# Mutational analysis of an antibody Fv against Moorella SecB

The target was the preprotein translocase subunit SecB from Moorella.

Target sequence: MIDKSIESNLIFRGYKVLHLSYKLNQNFKSQKNKSIPLDFKVRTESTVDETNNEITVDLFCNIFEESPEKDNPFHLEVNLRGWFKTNSAVEKNELYRYAEINAPAILFPS

Starting Fv, with each chain numbered sequentially: VH: EVQLQESGPSLVKPSQTLSLTCSVTGDSGPIKYWNWIRKFPGNKLEYMGYIFFDDTTNYNPSLKSRISITRDTSKNQYYLQLNSVTTEDTATYYCARSRPLSDKMYWGQGTTLTVSS VL: DVLMTQTPLSLPVSLGDQASISCRSSQSLVDIFGNTFLEWYLQKPGQSPKLLIYKVSNRASGVPDRFSGSGSGTDFTLKISRVEAEDLGVYYCFQDTHRPPTFGAGTKLELK

Structure prediction before any mutation:
């Protein structure tokens, strides 16, 4: 018998990469005694369709700014979108909790 | 530098459709939201919705049945339609461009639209 | 929708006064990554809203030191240490952590 836990109430329907850009800095000069701090930014934005019990999550991620004033080894930019559906018995307050917490965590587990 | 300009009629009659255009210059890059925001008499601001760079839209639920946001990328123009207007839709309308990982939103100058018979 | 309750709605001041504006959200504005997308805008007559503070406490480029933002979770404050004539107008808090983004009702900063 399968446990009908919180995960049975949230179904991951799939994802799509909407944008991916990687730009190598071919002029980057590695320095032996100098580490490069990771410049990492991440954000999710969730949209709820209450009528259909559907959740869409956009994940945005940047690594290093594309900046002429900074000598970074590369620039990476990603936009990924995930689709989710909930059980129709889920209350509306819980639907928004799934949208803001559980669904984003599936796309970007930390 | 990105510049946005709203245009359209200054007066619309009740029950008609409000239609506004946002014209954009100096914009580049793919990941962007084109937002519509309005300011009512009395200074209340309301976020209306956006169109995203892949043509997906998101609307404020309070407007869901009446609002449509579209674009023409060949003209760099973004359009707001609001159906079945009433005098309560009288406001100054702004278009604005945002990016998800940027702290700065670029606003148009705004256009005032009055709904009156 | 996240309700943003802003107080006071009108704030009469004399030039040189300290001013304080409160903003409370109906739910936490902290996302799962620890970001808090709470902003403050100033709109002067005849102008579009201008960003003052982003992510609770960071001043936007060109914004004077007399503006400061603070708070966490659901309670946020904008302070002006010494009000100048150019500071008069309507101040809005704005959240962009939750969809749809929402504004506070505004606080009109005006001379007594």
């Amino acid at each position: 018998m399968i446990d009908k836990s919180i995960e049975s109430n949230l179904i991951f329907r799939g994802y799509k990469v909407l944008h991916l850009s990687y730009k190598l800095n071919q002029n980057f000069k590695s320095q032996k005694n100098k580490s490069i701090p990771l410049d990492f930014k991440v954000r999710t934005e969730s949209t709820v369709d209450e009528t259909n019990n559907e959740i869409t999550v956009d994940l945005f991620c940047n690594i290093f700014e594309e900046s002429p004033e900074k000598d970074n080894p590369f620039h990476l930019e990603v936009n990924l979108r995930g689709w989710f559906k909930t059980n129709s018995a889920v209350e509306k307050n819980e639907l928004y909790r799934y949208a803001e917490i559980n669904a984003p965590a599936i796309l970007f587990p930390s | 530098e990105v510049q946005l300009q709203e245009s359209g009629p200054s007066l619309v009659k009740p029950s008609q459709t409000l239609s506004l255009t946002c014209s954009v210059t100096g914009d580049s890059g793919p990941i962007k939201y084109w937002n519509w925001i309005r300011k009512f008499p009395g200074n209340k601001l309301e976020y209306m919705g956006y169109i995203f760079f892949d043509d997906t839209t998101n609307y404020n639920p309070s407007l869901k049945s009446r609002i449509s946001i579209t674009r023409d990328t060949s003209k760099n123009q973004y359009y707001l339609q609001l159906n079945s207007v009433t005098t309560e839709d009288t406001a100054t309308y702004y278009c604005a461009r945002s990016r998800p990982l940027s702290d700065k939103m670029y606003w148009g100058q705004g256009t005032t639209l009055t709904v009156s018979s | 929708d996240v309700l943003m309750t802003q107080t006071p709605l009108s704030l009469p001041v004399s030039l040189g006064d300290q001013a304080s504006i409160s903003c409370r959200s109906s739910q936490s504005l902290v996302d799962i990554f620890g970001n808090t997308f709470l902003e403050w805008y100033l709109q002067k007559p005849g102008q579009s809203p201008k960003l003052l503070i982003y992510k609770v406490s960071n001043r936007a480029s060109g914004v004077p030191d007399r503006f400061s933002g603070s708070g966490s979770g659901t309670d946020f404050t904008l302070k002006i240490s010494r009000v100048e004539a150019e500071d008069l107008g309507v101040y809005y808090c704005f959240q962009d952590t939750h969809r749809p983004p929402t504004f506070g009702a505004g606080t009109k900063l005006e001379l007594k």

All structures were modeled, so every effect on binding is a prediction rather than a measurement.

(1) Light-chain Asp96, which formed a salt bridge and a backbone hydrogen bond with target Arg43, was mutated to Tyr. Predicted binding held steady, and the starting design remained the template. Tyr96 kept the hydrogen bond and packed against Arg43. This packing, with relief of charge repulsion from target Glu45, may have offset the lost salt bridge.

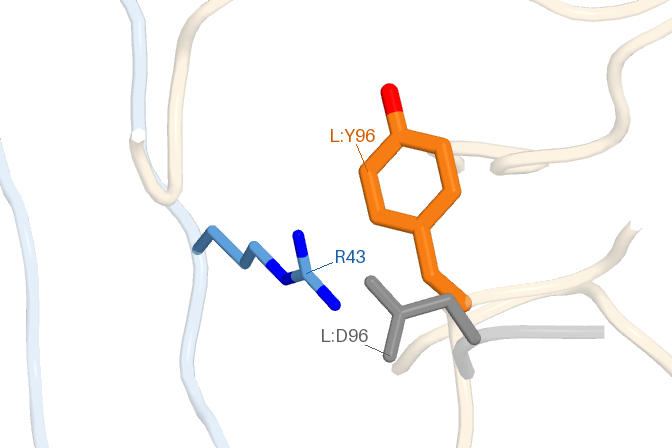
Light-chain Asp96 to Tyr beside target Arg43, with the old side chain gray, the new one orange and the target blue. Dashes in these pictures mark polar contacts in a single prediction; the text goes by what most predictions agree on, which may be fewer bonds.

(2) This variant combined heavy-chain Pro30 to Phe and Asn58 to Ser with light-chain Ile32 to Ala and Asn35 to Met. The original residues contacted, respectively, target His19, Thr47, Ile101 and Pro104, and the Val42 backbone. Modeled binding fell far short of the template's. The Fv adopted a different pose, with light-chain Ala32 on target Glu77 and Met35 on target Phe60. No single mutation could be blamed.

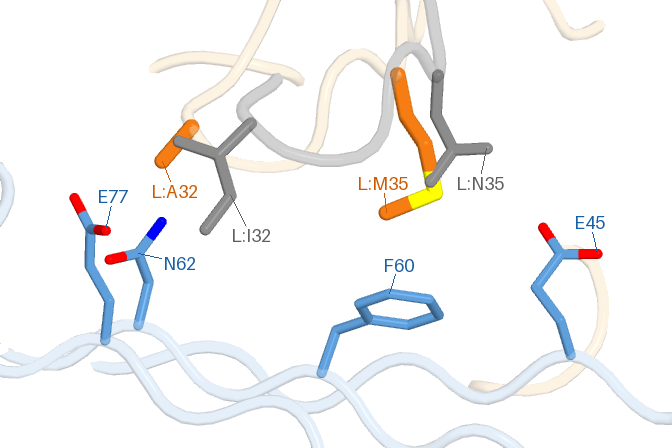
Light-chain Ile32 to Ala and Asn35 to Met near target Phe60 and Glu77, with the template laid onto the variant's pose.

(3) Heavy-chain Leu101, which packed against target Lys41, Val42, Phe60, Cys61 and Asn62, was mutated to Tyr. Predicted affinity sank below the template's. Tyr101 reached target Glu77 and hydrogen-bonded to the Cys61 backbone but left Lys41 and Val42, while both heavy-chain and light-chain residue 33 lost contacts. The ring probably fitted this site less well than leucine.

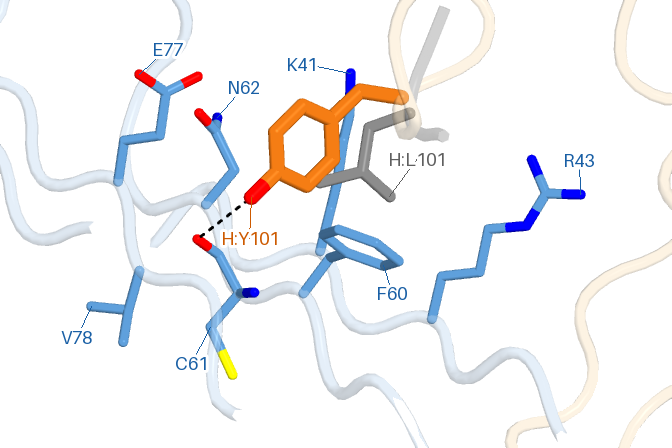
Heavy-chain Leu101 to Tyr among target Lys41, Phe60, Cys61, Asn62 and Glu77.

(4) Heavy-chain Pro100, which rested on target Phe60 and hydrogen-bonded through its backbone to Arg43, was mutated to Arg. Relative to the template, the computed interaction became far weaker. No reliable pose emerged. Losing proline's rigidity and adding a positive charge near target Lys41 and Arg43 were both plausible causes.

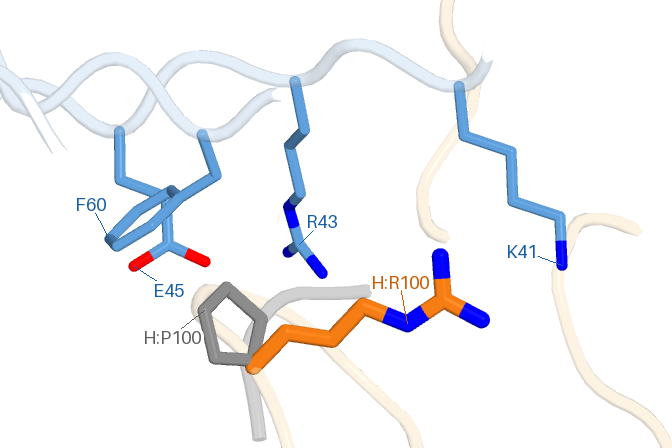
Heavy-chain Pro100 to Arg near target Lys41, Arg43 and Phe60, with the variant laid onto the template's pose.

(5) Heavy-chain Phe53 to Tyr, Asn58 to Tyr and Leu101 to Pro accompanied light-chain Phe33 to Gly. The heavy-chain residues had touched target Leu18, Thr47 and the patch around Phe60, respectively, and Phe33 had covered target Val42 through Thr44 and Phe108. The variant was predicted to be a weaker binder. Heavy-chain Tyr53 hydrogen-bonded to target Asn79 and Pro101 kept most of the packing, but light-chain Gly33 made no lasting contact, and hydrogen bonds to target Val42 and Arg43 disappeared. Removing the ring may have contributed.

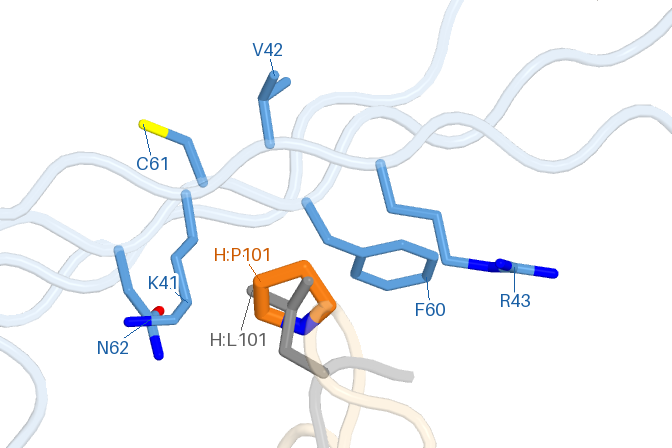
Heavy-chain Leu101 to Pro beside target Lys41, Val42, Arg43 and Phe60.

(6) Heavy-chain Phe52, which lay against target Phe60 and Asn79, was mutated to Met. Predicted binding improved, and this variant became the template. Met52 retained only Phe60, while heavy-chain Phe53 gained Asn79. The flexible side chain may have let its neighbor settle, although this small rearrangement did not clearly explain the gain.

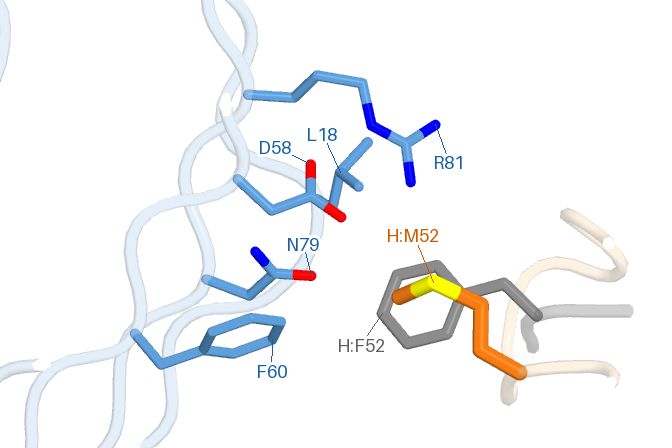
Heavy-chain Phe52 to Met near target Phe60 and Asn79.

(7) Light-chain Phe33, in contact with target Val42, Arg43, Thr44 and Phe108, was mutated to Tyr. The variant outperformed the template in modeled binding and replaced it. Tyr33 gave up Arg43 but reached target Ser110 and hydrogen-bonded to the backbones of Pro104 and Phe108. The hydroxyl probably anchored the ring by satisfying exposed backbone groups.

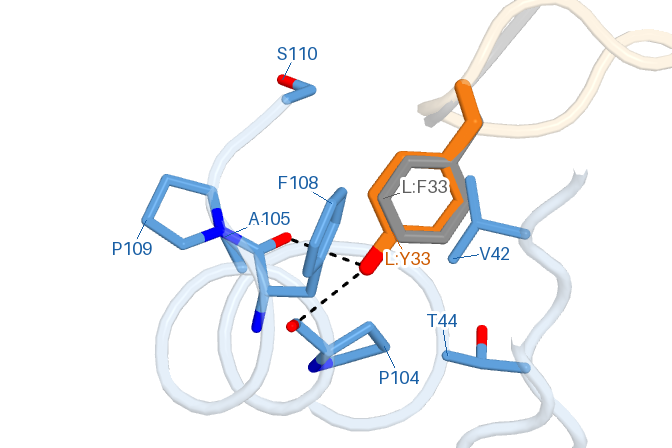
Light-chain Phe33 to Tyr among target Val42, Thr44, Pro104, Phe108 and Ser110.

(8) Heavy-chain Pro30, which touched target His19, was mutated to Thr. Expected affinity stayed about level, and the template was kept. Thr30 made the same contact, suggesting that either compact side chain sufficed.

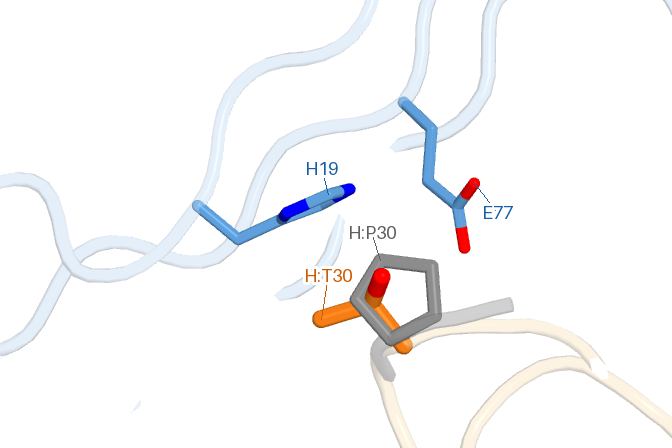
Heavy-chain Pro30 to Thr near target His19 and Glu77.

(9) Heavy-chain Thr56, which in this template packed against and hydrogen-bonded to target Arg81, was mutated to Ser. The predicted interaction was neither stronger nor weaker, so Thr56 stayed. Serine preserved the hydrogen bond without the packing, implying that the methyl group added little.

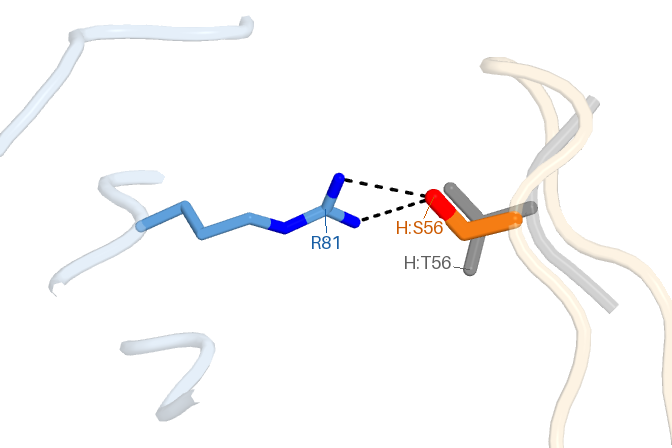
Heavy-chain Thr56 to Ser beside target Arg81.

(10) Heavy-chain Tyr33 to Trp and Leu101 to Lys were combined with light-chain Asp96 to Glu and Arg99 to Lys. Tyr33 had packed against target Glu45 and Phe60, and Leu101 against the patch around Phe60. Asp96 had paired with target Arg43, and Arg99 had grazed target Glu45 and Ser46. This was a far weaker binder in the model. Heavy-chain Trp33 added contact with target Arg43, and the other three new residues all formed salt bridges. However, heavy-chain Lys101 abandoned the patch for target Glu77, and both backbone hydrogen bonds to Arg43 vanished. The ion pairs apparently could not compensate.

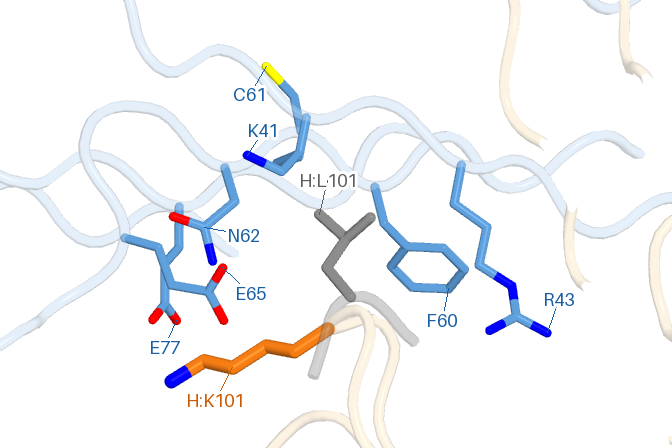
Heavy-chain Leu101 to Lys near target Lys41, Phe60 and Glu77.

(11) Heavy-chain Asp54 to Asn accompanied light-chain Tyr33 to Leu, Phe37 to Tyr and His98 to Thr. The original residues engaged, respectively, target Arg81, the region around Phe108, Arg43 and Glu100. Predicted binding deteriorated. Light-chain Tyr37 still rested on Arg43, but the Arg81 salt bridge and the hydrogen bonds to target Glu100, Pro104 and Phe108 were gone. Any of these polar losses could have mattered.

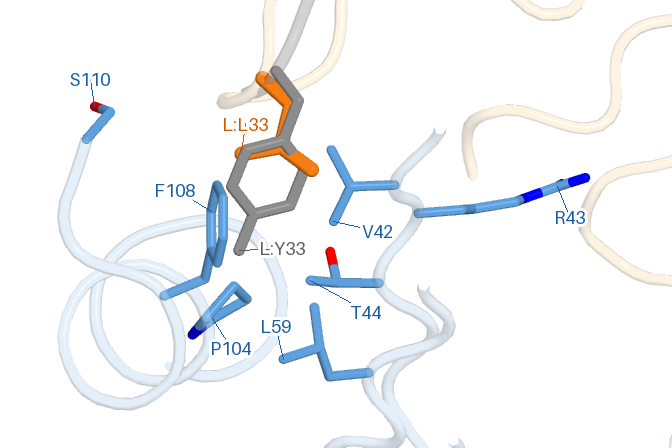
Light-chain Tyr33 to Leu near target Val42, Arg43, Pro104 and Phe108.

(12) This variant carried heavy-chain Pro30 to Thr, Tyr33 to His, Met52 to Phe and Asn58 to Phe. Pro30 had touched target His19, Tyr33 target Glu45 and Phe60, and Met52 target Phe60, while Asn58 had only brushed target Thr47. Computed binding surpassed that of the template, which the variant replaced. His33 hydrogen-bonded to target Glu45, Phe52 regained target Asn79, Thr30 stayed on His19, and Phe58 had no stable partner. Light-chain Arg99 gained hydrogen bonds to target Ser46 and Thr47. A better polar fit around Glu45 was plausible, but no mutation could be credited alone. The return of Phe52 suggested that methionine's advantage depended on context or was outweighed here.

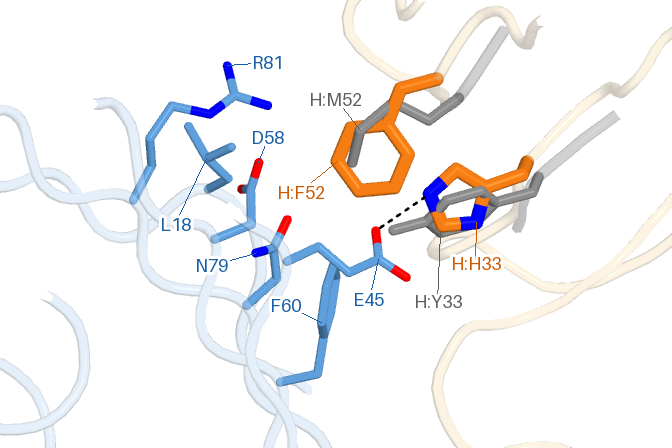
Heavy-chain Met52 to Phe and Tyr33 to His near target Glu45, Phe60 and Asn79.

(13) Light-chain Phe37, which packed against target Arg43, was mutated to Trp. Modeled affinity remained roughly level, and the mutation was not kept. Trp37 also lay against Arg43, so the larger ring seemed to offer nothing extra.

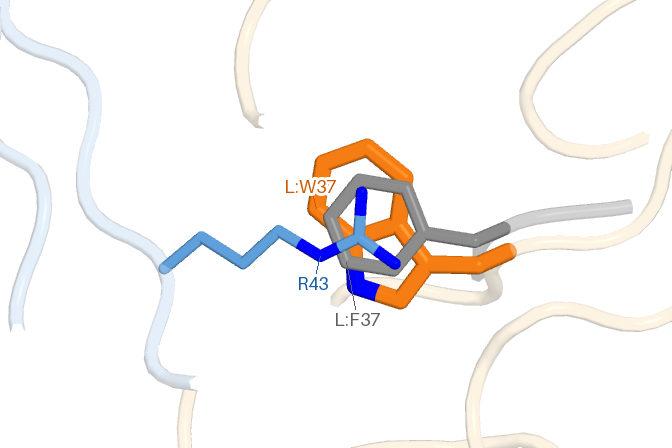
Light-chain Phe37 to Trp beside target Arg43.

(14) Heavy-chain Phe52, again on target Phe60 and Asn79, was mutated to Tyr. The predicted interaction was essentially unchanged, and the template stood. Tyr52 kept both contacts and hydrogen-bonded to Asn79, perhaps only repaying the cost of stripping water from its hydroxyl.

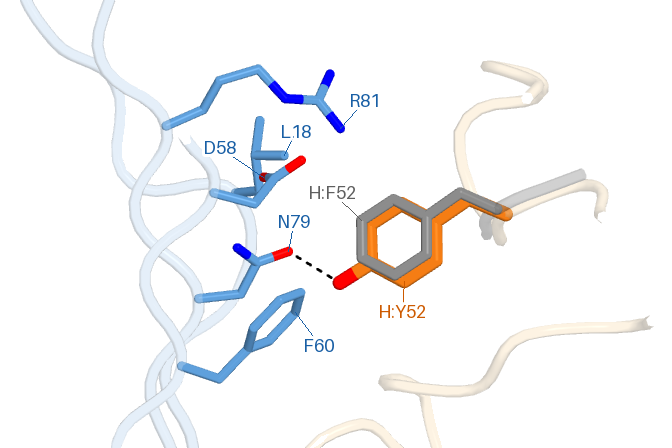
Heavy-chain Phe52 to Tyr near target Phe60 and Asn79.

(15) Heavy-chain Ile31 to Val and His33 to Tyr were combined with light-chain Tyr33 to Phe and Asn35 to Gln. Ile31 had touched target His19, Phe60, Glu77 and Asn79. The others had hydrogen-bonded, respectively, to target Glu45, the Pro104 and Phe108 backbones, and the Val42 backbone. The variant was expected to bind more weakly. Of these hydrogen bonds, only the one to Val42 survived, and heavy-chain Val31 no longer reached Glu77 or Asn79. Losing the light-chain hydroxyl probably contributed, given variant 7.

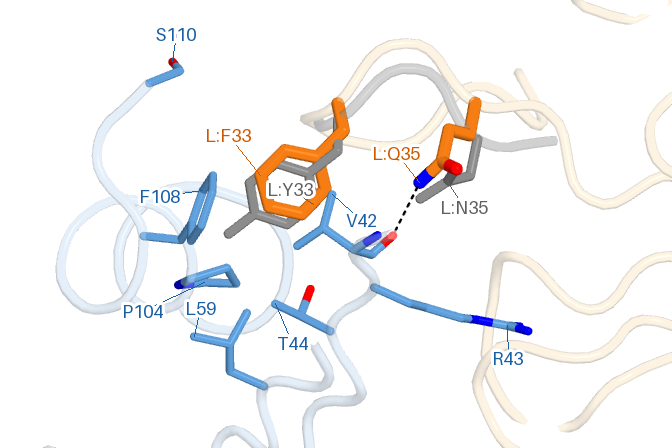
Light-chain Tyr33 to Phe and Asn35 to Gln near target Val42, Pro104 and Phe108.

Variant 12 was the best design, with a confidently modeled interface and far stronger predicted binding than the starting Fv. It carried heavy-chain Pro30 to Thr, Tyr33 to His and Asn58 to Phe, plus light-chain Phe33 to Tyr.

Final sequence: VH: EVQLQESGPSLVKPSQTLSLTCSVTGDSGTIKHWNWIRKFPGNKLEYMGYIFFDDTTFYNPSLKSRISITRDTSKNQYYLQLNSVTTEDTATYYCARSRPLSDKMYWGQGTTLTVSS VL: DVLMTQTPLSLPVSLGDQASISCRSSQSLVDIYGNTFLEWYLQKPGQSPKLLIYKVSNRASGVPDRFSGSGSGTDFTLKISRVEAEDLGVYYCFQDTHRPPTFGAGTKLELK

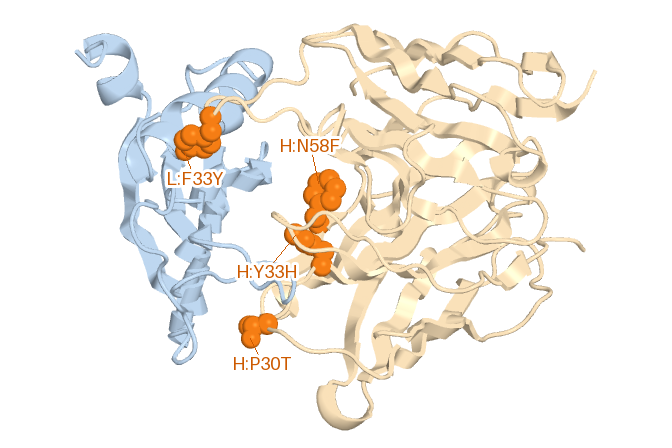
The final complex, with the target pale blue, the Fv pale orange and side chains that differ from the start as orange spheres.

The predictions favored nonpolar side chains around target Phe60: heavy-chain Ile31, Pro100 and Leu101, with Phe, Tyr or Met at position 52. They also favored light-chain Tyr33, whose ring and hydroxyl together engaged the target's Val42 strand and Phe108 loop. Target Arg43 accepted Phe or Trp at light-chain 37 and Asp or Tyr at light-chain 96.

The best model also paired heavy-chain His33 and light-chain Arg99 with target Glu45, heavy-chain Asp54 and a hydroxyl at 56 with target Arg81, and light-chain His98 with target Glu100. Light-chain Ile32 covered the target helix around Pro104, and light-chain Asn35 held the target's Val42 backbone. Evidence for these came mostly from combined mutations.

The predictions argued against Arg at heavy-chain 100, Tyr and probably Lys at heavy-chain 101, and removal of the light-chain Tyr33 hydroxyl. They gave no support to trading close packing and backbone hydrogen bonds for extra salt bridges.